A lone phenylalanine was the only aromatic residue at the site examined on the target, a response regulatory domain-containing protein from Acidimicrobiales. It lay on a largely helical surface where aliphatic side chains mingled with charged ones. The binder was an 84-residue minibinder. All structures were modelled, and every effect on binding is a prediction drawn from them.

Target sequence: MTDILLATDSDALADEVEAAVAGAHLLHRVRAGVDVVPAIMQVDPGLVLLDLQIGNMGGIAACLAVRQREEMGDIEPRPVALLLDREVDTFLANEARADTHLVKPLNAFQILRAVESLVTQEPSSA

Starting binder sequence: MSPEEEEEKDYLSIMSKKEEIEKLKKEGKLEEAIKAFFKTYNDFMDRFRKIVDNGLLSSKKVRKKIREILKMFQDLFFLLFVNN

Modelled complex:
Amino acid sequence: MTDILLATDSDALADEVEAAVAGAHLLHRVRAGVDVVPAIMQVDPGLVLLDLQIGNMGGIAACLAVRQREEMGDIEPRPVALLLDREVDTFLANEARADTHLVKPLNAFQILRAVESLVTQEPSSA
Amino acid sequence: MSPEEEEEKDYLSIMSKKEEIEKLKKEGKLEEAIKAFFKTYNDFMDRFRKIVDNGLLSSKKVRKKIREILKMFQDLFFLLFVNN
Repeated sequence: MTDILLATDSDALADEVEAAVAGAHLLHRVRAGVDVVPAIMQVDPGLVLLDLQIGNMGGIAACLAVRQREEMGDIEPRPVALLLDREVDTFLANEARADTHLVKPLNAFQILRAVESLVTQEPSSA
Repeated sequence: MSPEEEEEKDYLSIMSKKEEIEKLKKEGKLEEAIKAFFKTYNDFMDRFRKIVDNGLLSSKKVRKKIREILKMFQDLFFLLFVNN
């Protein structure tokens, strides 16, 4: 069981992610991209899921912010996945250095498979 | 009016916002700087969709410009939300 941080202002997406990981992992949610780094510092999640469409500062900018704070040593490196609208958005996800991505629409099986792949085999502290 | 000319104009317009946002922060106008940052980010995301739709993402020069814009956003995030 690990803590997962989900950044989205879509209740539908949050419900899908909660349903996919319920009983296996603990889900924490922020509704604005500017809240992602503060929430990482409070929760220390093992995985961060960023909705591309989150308000104020979208998922790409949030991912850039996370990676910058990791480079500065302010937070530990951790897996980040972007939840994208279109396959072509993958270019931006890669440039922002997300570890992986999922393209909407998503289902619980896709979500759980991605989460388990990132959290169970990730050599984060070795 | 060509897609390539439009992309270059948009790149220059977006990059010009770095200095504008930095000036606002320096003048103590943090709220205005943050609003300009959000608008510039959203403008870029709209333009990225057009770059893809016009087939320009295959261009090495265009991809380099996108990388420069992303670096700008990373630097501005630090300025506005970390080093305030």

The binder engaged the target mainly through its second helix, which reached M57, I60 and L92, and its third, which met Q68, F91 and E95. Each mutant was built on the current lead, initially the starting design, and compared with it.

With F to W at position 44 introduced, the predicted affinity of the binder fell. Both rings packed against the target's L92, and the binder's N42 gained a hydrogen bond to the backbone of N56, so the contacts did not explain the decline.

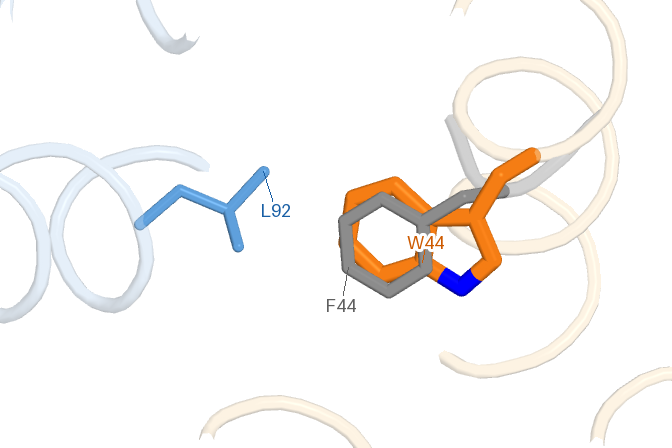
F to W at position 44 beside L92, with the old side chain gray, the new one orange and target residues blue. Only one of the repeated predictions is pictured each time, with dashes for its possible hydrogen bonds; a bond that most other predictions lack is treated as absent in the text.

In the mutant carrying L to T at position 70, the modelled hold on the target was far weaker. Leucine had rested against the target's L64 and E95, whereas the mutant could not be placed with confidence. Threonine, shorter and more polar, probably filled that space poorly.

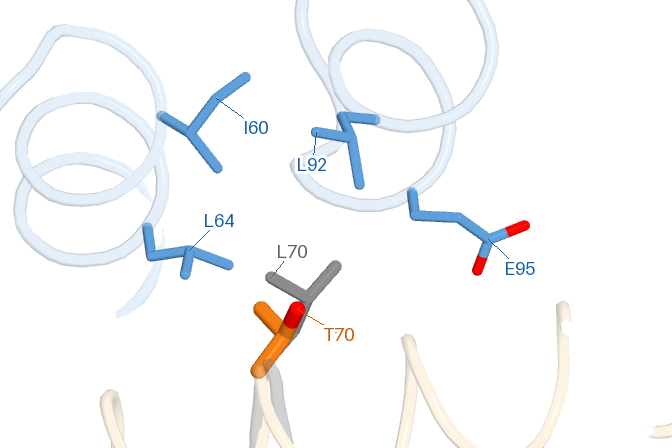
L to T at position 70, overlaid on the earlier pose, near target I60, L64, L92 and E95.

Once R to Y at position 49 was introduced, the design was predicted to bind more tightly, and it became the current lead. Arginine had formed a salt bridge with the target's D85 but lay close to the similarly charged R86. Tyrosine only grazed L52, D85, R86 and D89, suggesting that the benefit came from relieving repulsion.

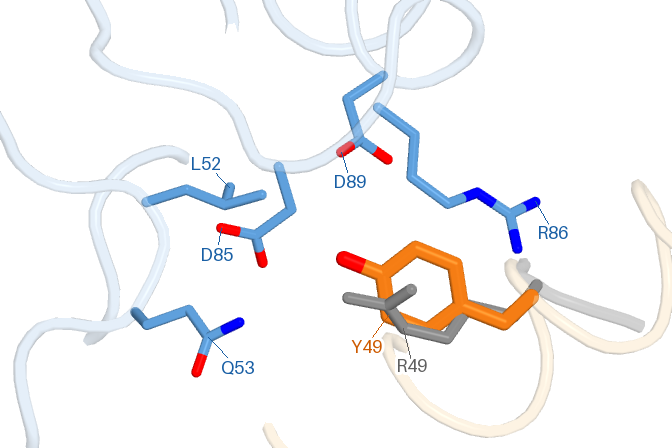
R to Y at position 49 near target L52, D85, R86 and D89.

Together, R to H at position 67 and F to I at position 78 were predicted to disfavor complex formation. Histidine offered the target's E95 a hydrogen bond in place of packing and a salt bridge, while isoleucine still met Q68 and M72. The binder's Y41 and Q74 also lost hydrogen bonds, and neither mutation could be singled out.

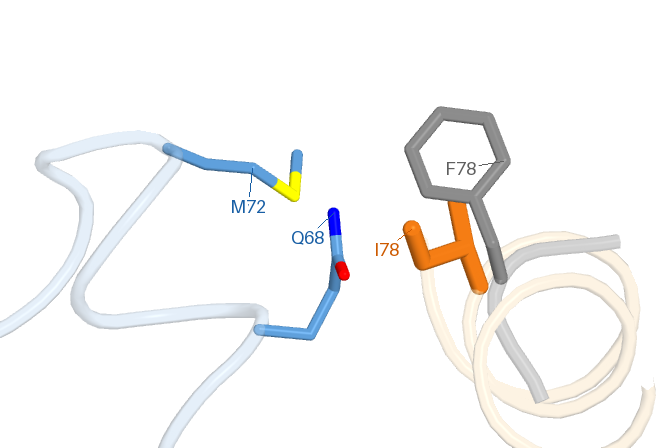
F to I at position 78 beside target Q68 and M72.

With Y to H at position 41, I to R at position 66 and L to F at position 70, computed affinity dropped. The binder adopted a different pose. On the target, residue 41 left G58, I60 and A61 for L64, residue 66 left F91 for M72, and residue 70 moved to Q68, E71 and M72. The original hydrophobic fit had apparently been disrupted.

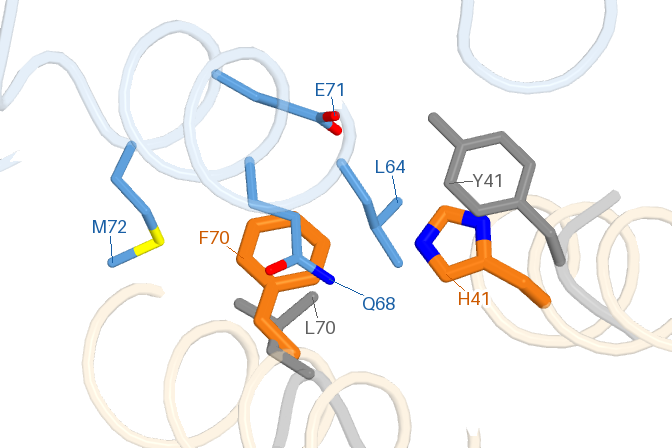
L to F at position 70 and Y to H at position 41 near target L64, Q68, E71 and M72, with the old binder overlaid on the new pose.

In the mutant combining V to A at position 52 and R to Q at position 63, the predicted hold was stronger, and both mutations entered the current lead. The positions kept their respective target partners, V88 and F91, while the binder's Y49 gained packing against V88. The smaller alanine may have made room for the tyrosine, although it was not tested alone.

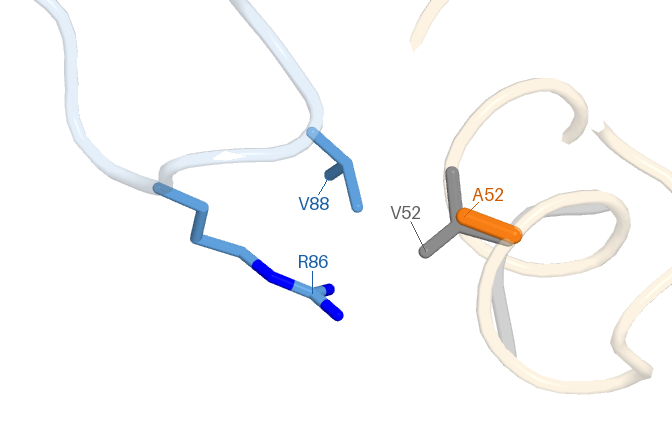
V to A at position 52 beside target R86 and V88.

Once F to L at position 44, R to N at position 67 and F to W at position 78 were introduced, the design was expected to bind much more weakly. The original residues had engaged the target's L92, E95, and Q68 with M72, respectively. No reliable pose emerged to show which change mattered.

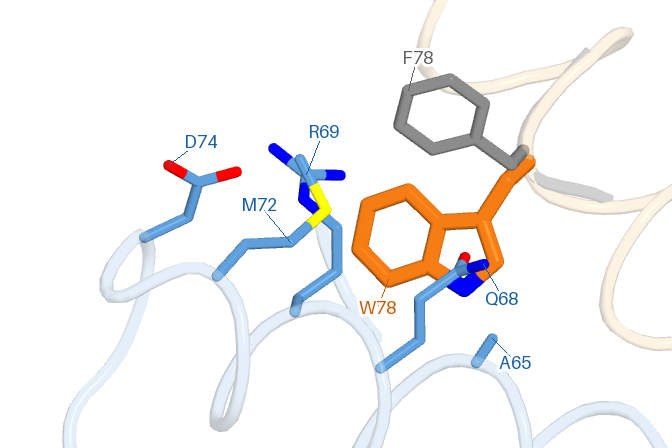
F to W at position 78, overlaid on the earlier pose, near target Q68, R69 and M72.

Pairing Y to F at position 41 with F to L at position 77 strongly disfavored complex formation in the model. Phenylalanine lacked the hydroxyl that could hydrogen-bond to the backbone of the target's I60, and leucine reached L64 and A65 instead of M57 and A65. The pose shifted, drawing the binder's F37 off M57 and F44 off L92. The hydroxyl may have helped hold the helix in register.

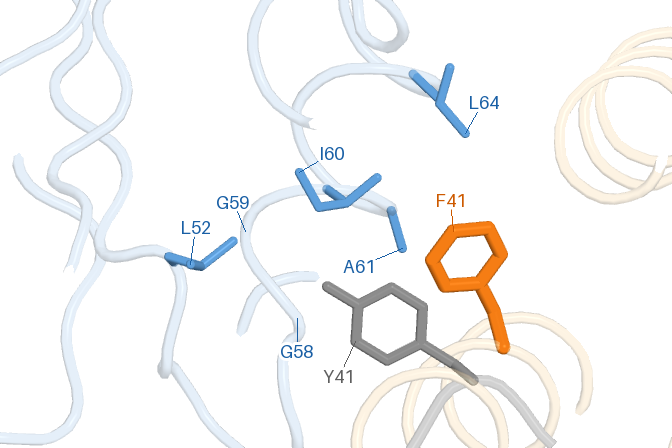
Y to F at position 41 near target G58, I60, A61 and L64.

With N to T at position 42, F to D at position 44 and M to R at position 45, predicted affinity fell sharply. The binder's N42 had made no consistent contact, but F44 and M45 had both covered the target's L92. Placing charges against a leucine was plausibly costly, though the model gave no trustworthy pose to confirm this.

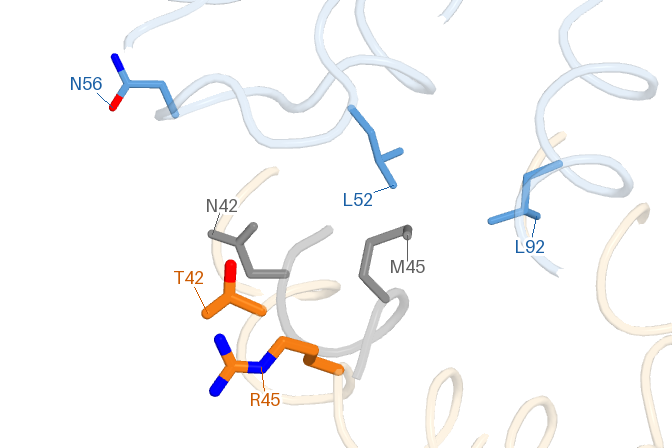
M to R at position 45 and N to T at position 42, overlaid on the earlier pose, near target L52, N56 and L92.

In the mutant bearing Y to K at position 49 and Q to R at position 74, the computed hold was much weaker. In the current lead, tyrosine packed against the target's R86, V88 and D89 and hydrogen-bonded to D89, whereas lysine found no lasting partner. Residue 74 abandoned L64 and Q68 for F91 and a salt bridge with E95, which apparently did not compensate.

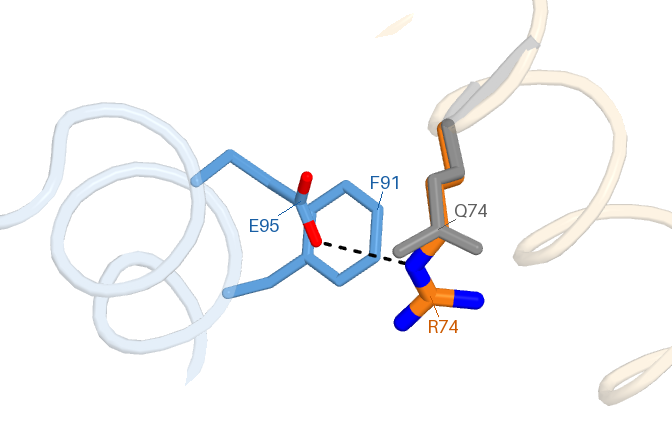
Q to R at position 74 near target F91 and E95, with the old binder overlaid on the new pose.

Once Q to E at position 74, F to D at position 77 and F to Y at position 78 were introduced, tighter binding was predicted, and all three passed into the current lead. Aspartate traded packing against the target's M57 and A65 for a salt bridge with R69. Glutamate stayed on Q68, though it lost the hydrogen bond to the L64 backbone and lay near the acidic E71. Tyrosine retained Q68 and M72. The new charge pair was a plausible but unproven source of the gain.

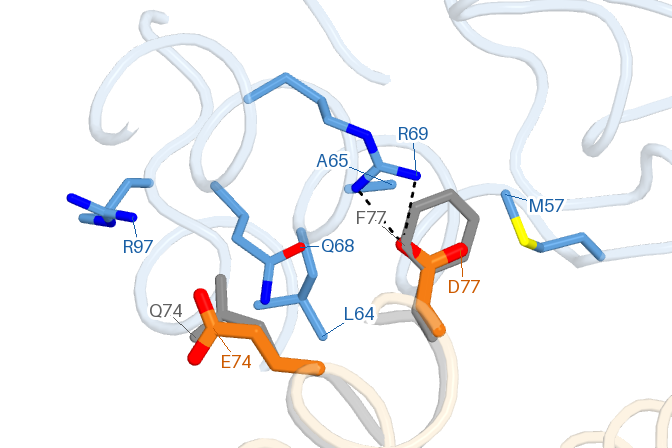
Q to E at position 74 and F to D at position 77 near target M57, A65, Q68 and R69.

Combining Y to Q at position 41 with F to V at position 48 was predicted to disfavor the complex heavily. Glutamine met only the target's M57, giving up the contacts around I60, and valine lost steady contact with V88, F91 and L92. A new salt bridge from the binder's E74 to R97 seemingly could not replace the two rings.

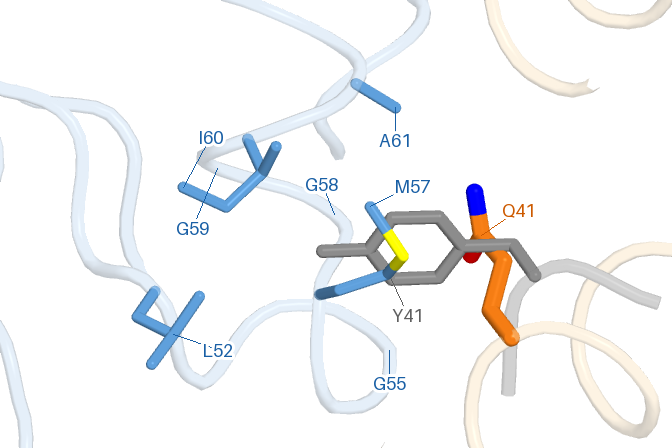
Y to Q at position 41 near target M57, G58, I60 and A61.

With D to W at position 77, modelled affinity declined. Tryptophan restored packing against the target's M57 and A65 but forfeited the salt bridge with R69, suggesting that charge pairing was worth more here than bulk.

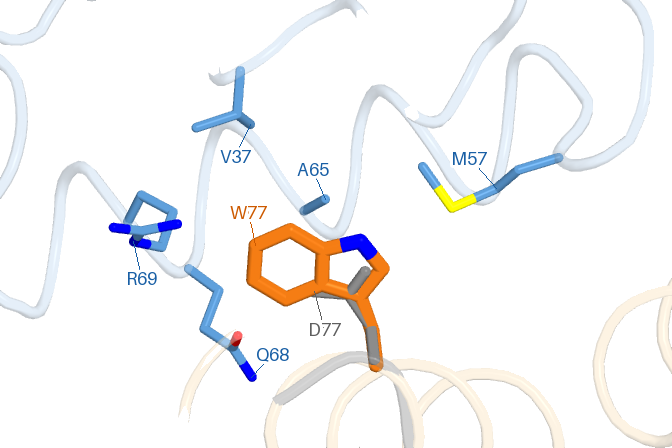
D to W at position 77 near target M57, A65 and R69.

In the mutant with L to Y at position 70 and E to N at position 74, the expected hold was far weaker. Tyrosine added contacts with the target's I60 and L92, including a hydrogen bond to the L92 backbone, while asparagine still touched Q68 but lost the hydrogen bond to it. The binder's F37 left M57, and its D77 parted from R69. The larger ring may have pried the interface apart.

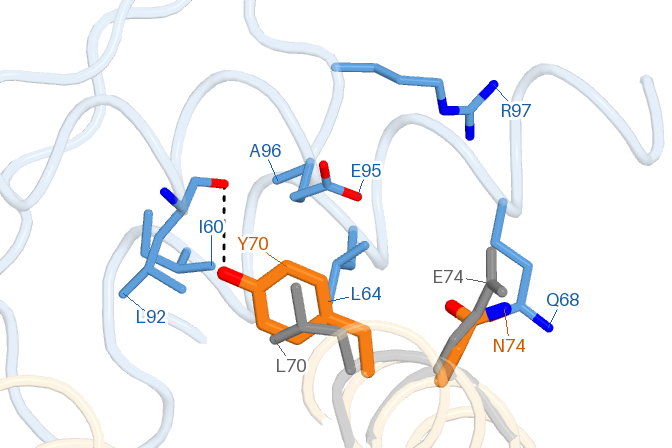
L to Y at position 70 and E to N at position 74 near target I60, L64, Q68, L92 and E95.

Once R to N at position 67 was introduced alone, the design was predicted to bind far more weakly. A hydrogen bond replaced the packing and salt bridge with the target's E95, and the binder's E74 lost its packing against Q68. As with histidine earlier, a shorter, largely neutral side chain seemed a poor substitute for arginine.

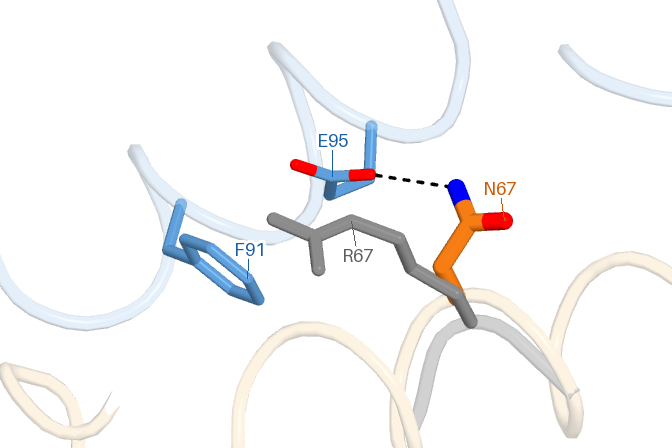
R to N at position 67 near target F91 and E95.

Changing F to W at position 81 left predicted complex formation essentially unaffected, and the mutation was not retained. Tryptophan kept the target's V34 and added M57, while the binder's F37 gained A61. The extra bulk appeared to be tolerated without benefit.

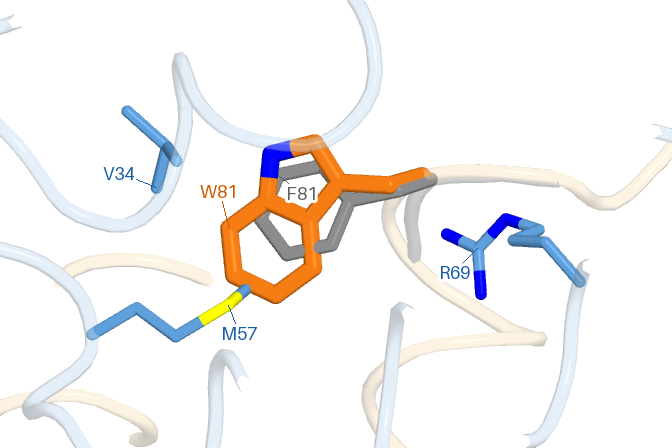
F to W at position 81 near target V34, M57 and R69.

The best design overall therefore carried Y49, A52, Q63, E74, D77 and Y78. Its interface was modelled with confidence, and it was predicted to bind far better than the starting design.

Final binder sequence: MSPEEEEEKDYLSIMSKKEEIEKLKKEGKLEEAIKAFFKTYNDFMDRFYKIADNGLLSSKKVQKKIREILKMFEDLDYLLFVNN

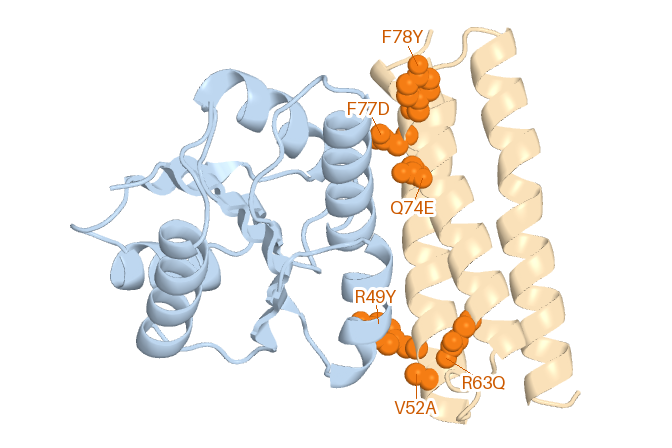
The final complex, with the target pale blue, the binder pale orange and the side chains that differ from the start as orange spheres.

For this target, the predictions favored a closely fitted hydrophobic core with complementary charges around it. The binder's F44, M45 and F48 covered the target's L92, with F48 also reaching V88 and F91. Tyrosine suited position 41, packing at I60 and bonding to its backbone, and leucine suited position 70 against L64, although the evidence for positions 41, 45 and 48 came only from combined mutations. The binder's F37 and F38 lay against M57 but were never varied.

Among the polar contacts, the models preferred arginine at position 67 opposite the target's E95, aspartate at 77 opposite R69, and an uncharged tyrosine at 49 beside R86. They argued against shortening residue 67 or 70, bringing charge against L92, and adding larger rings at 44, 70 or 77, even where those rings made new contacts.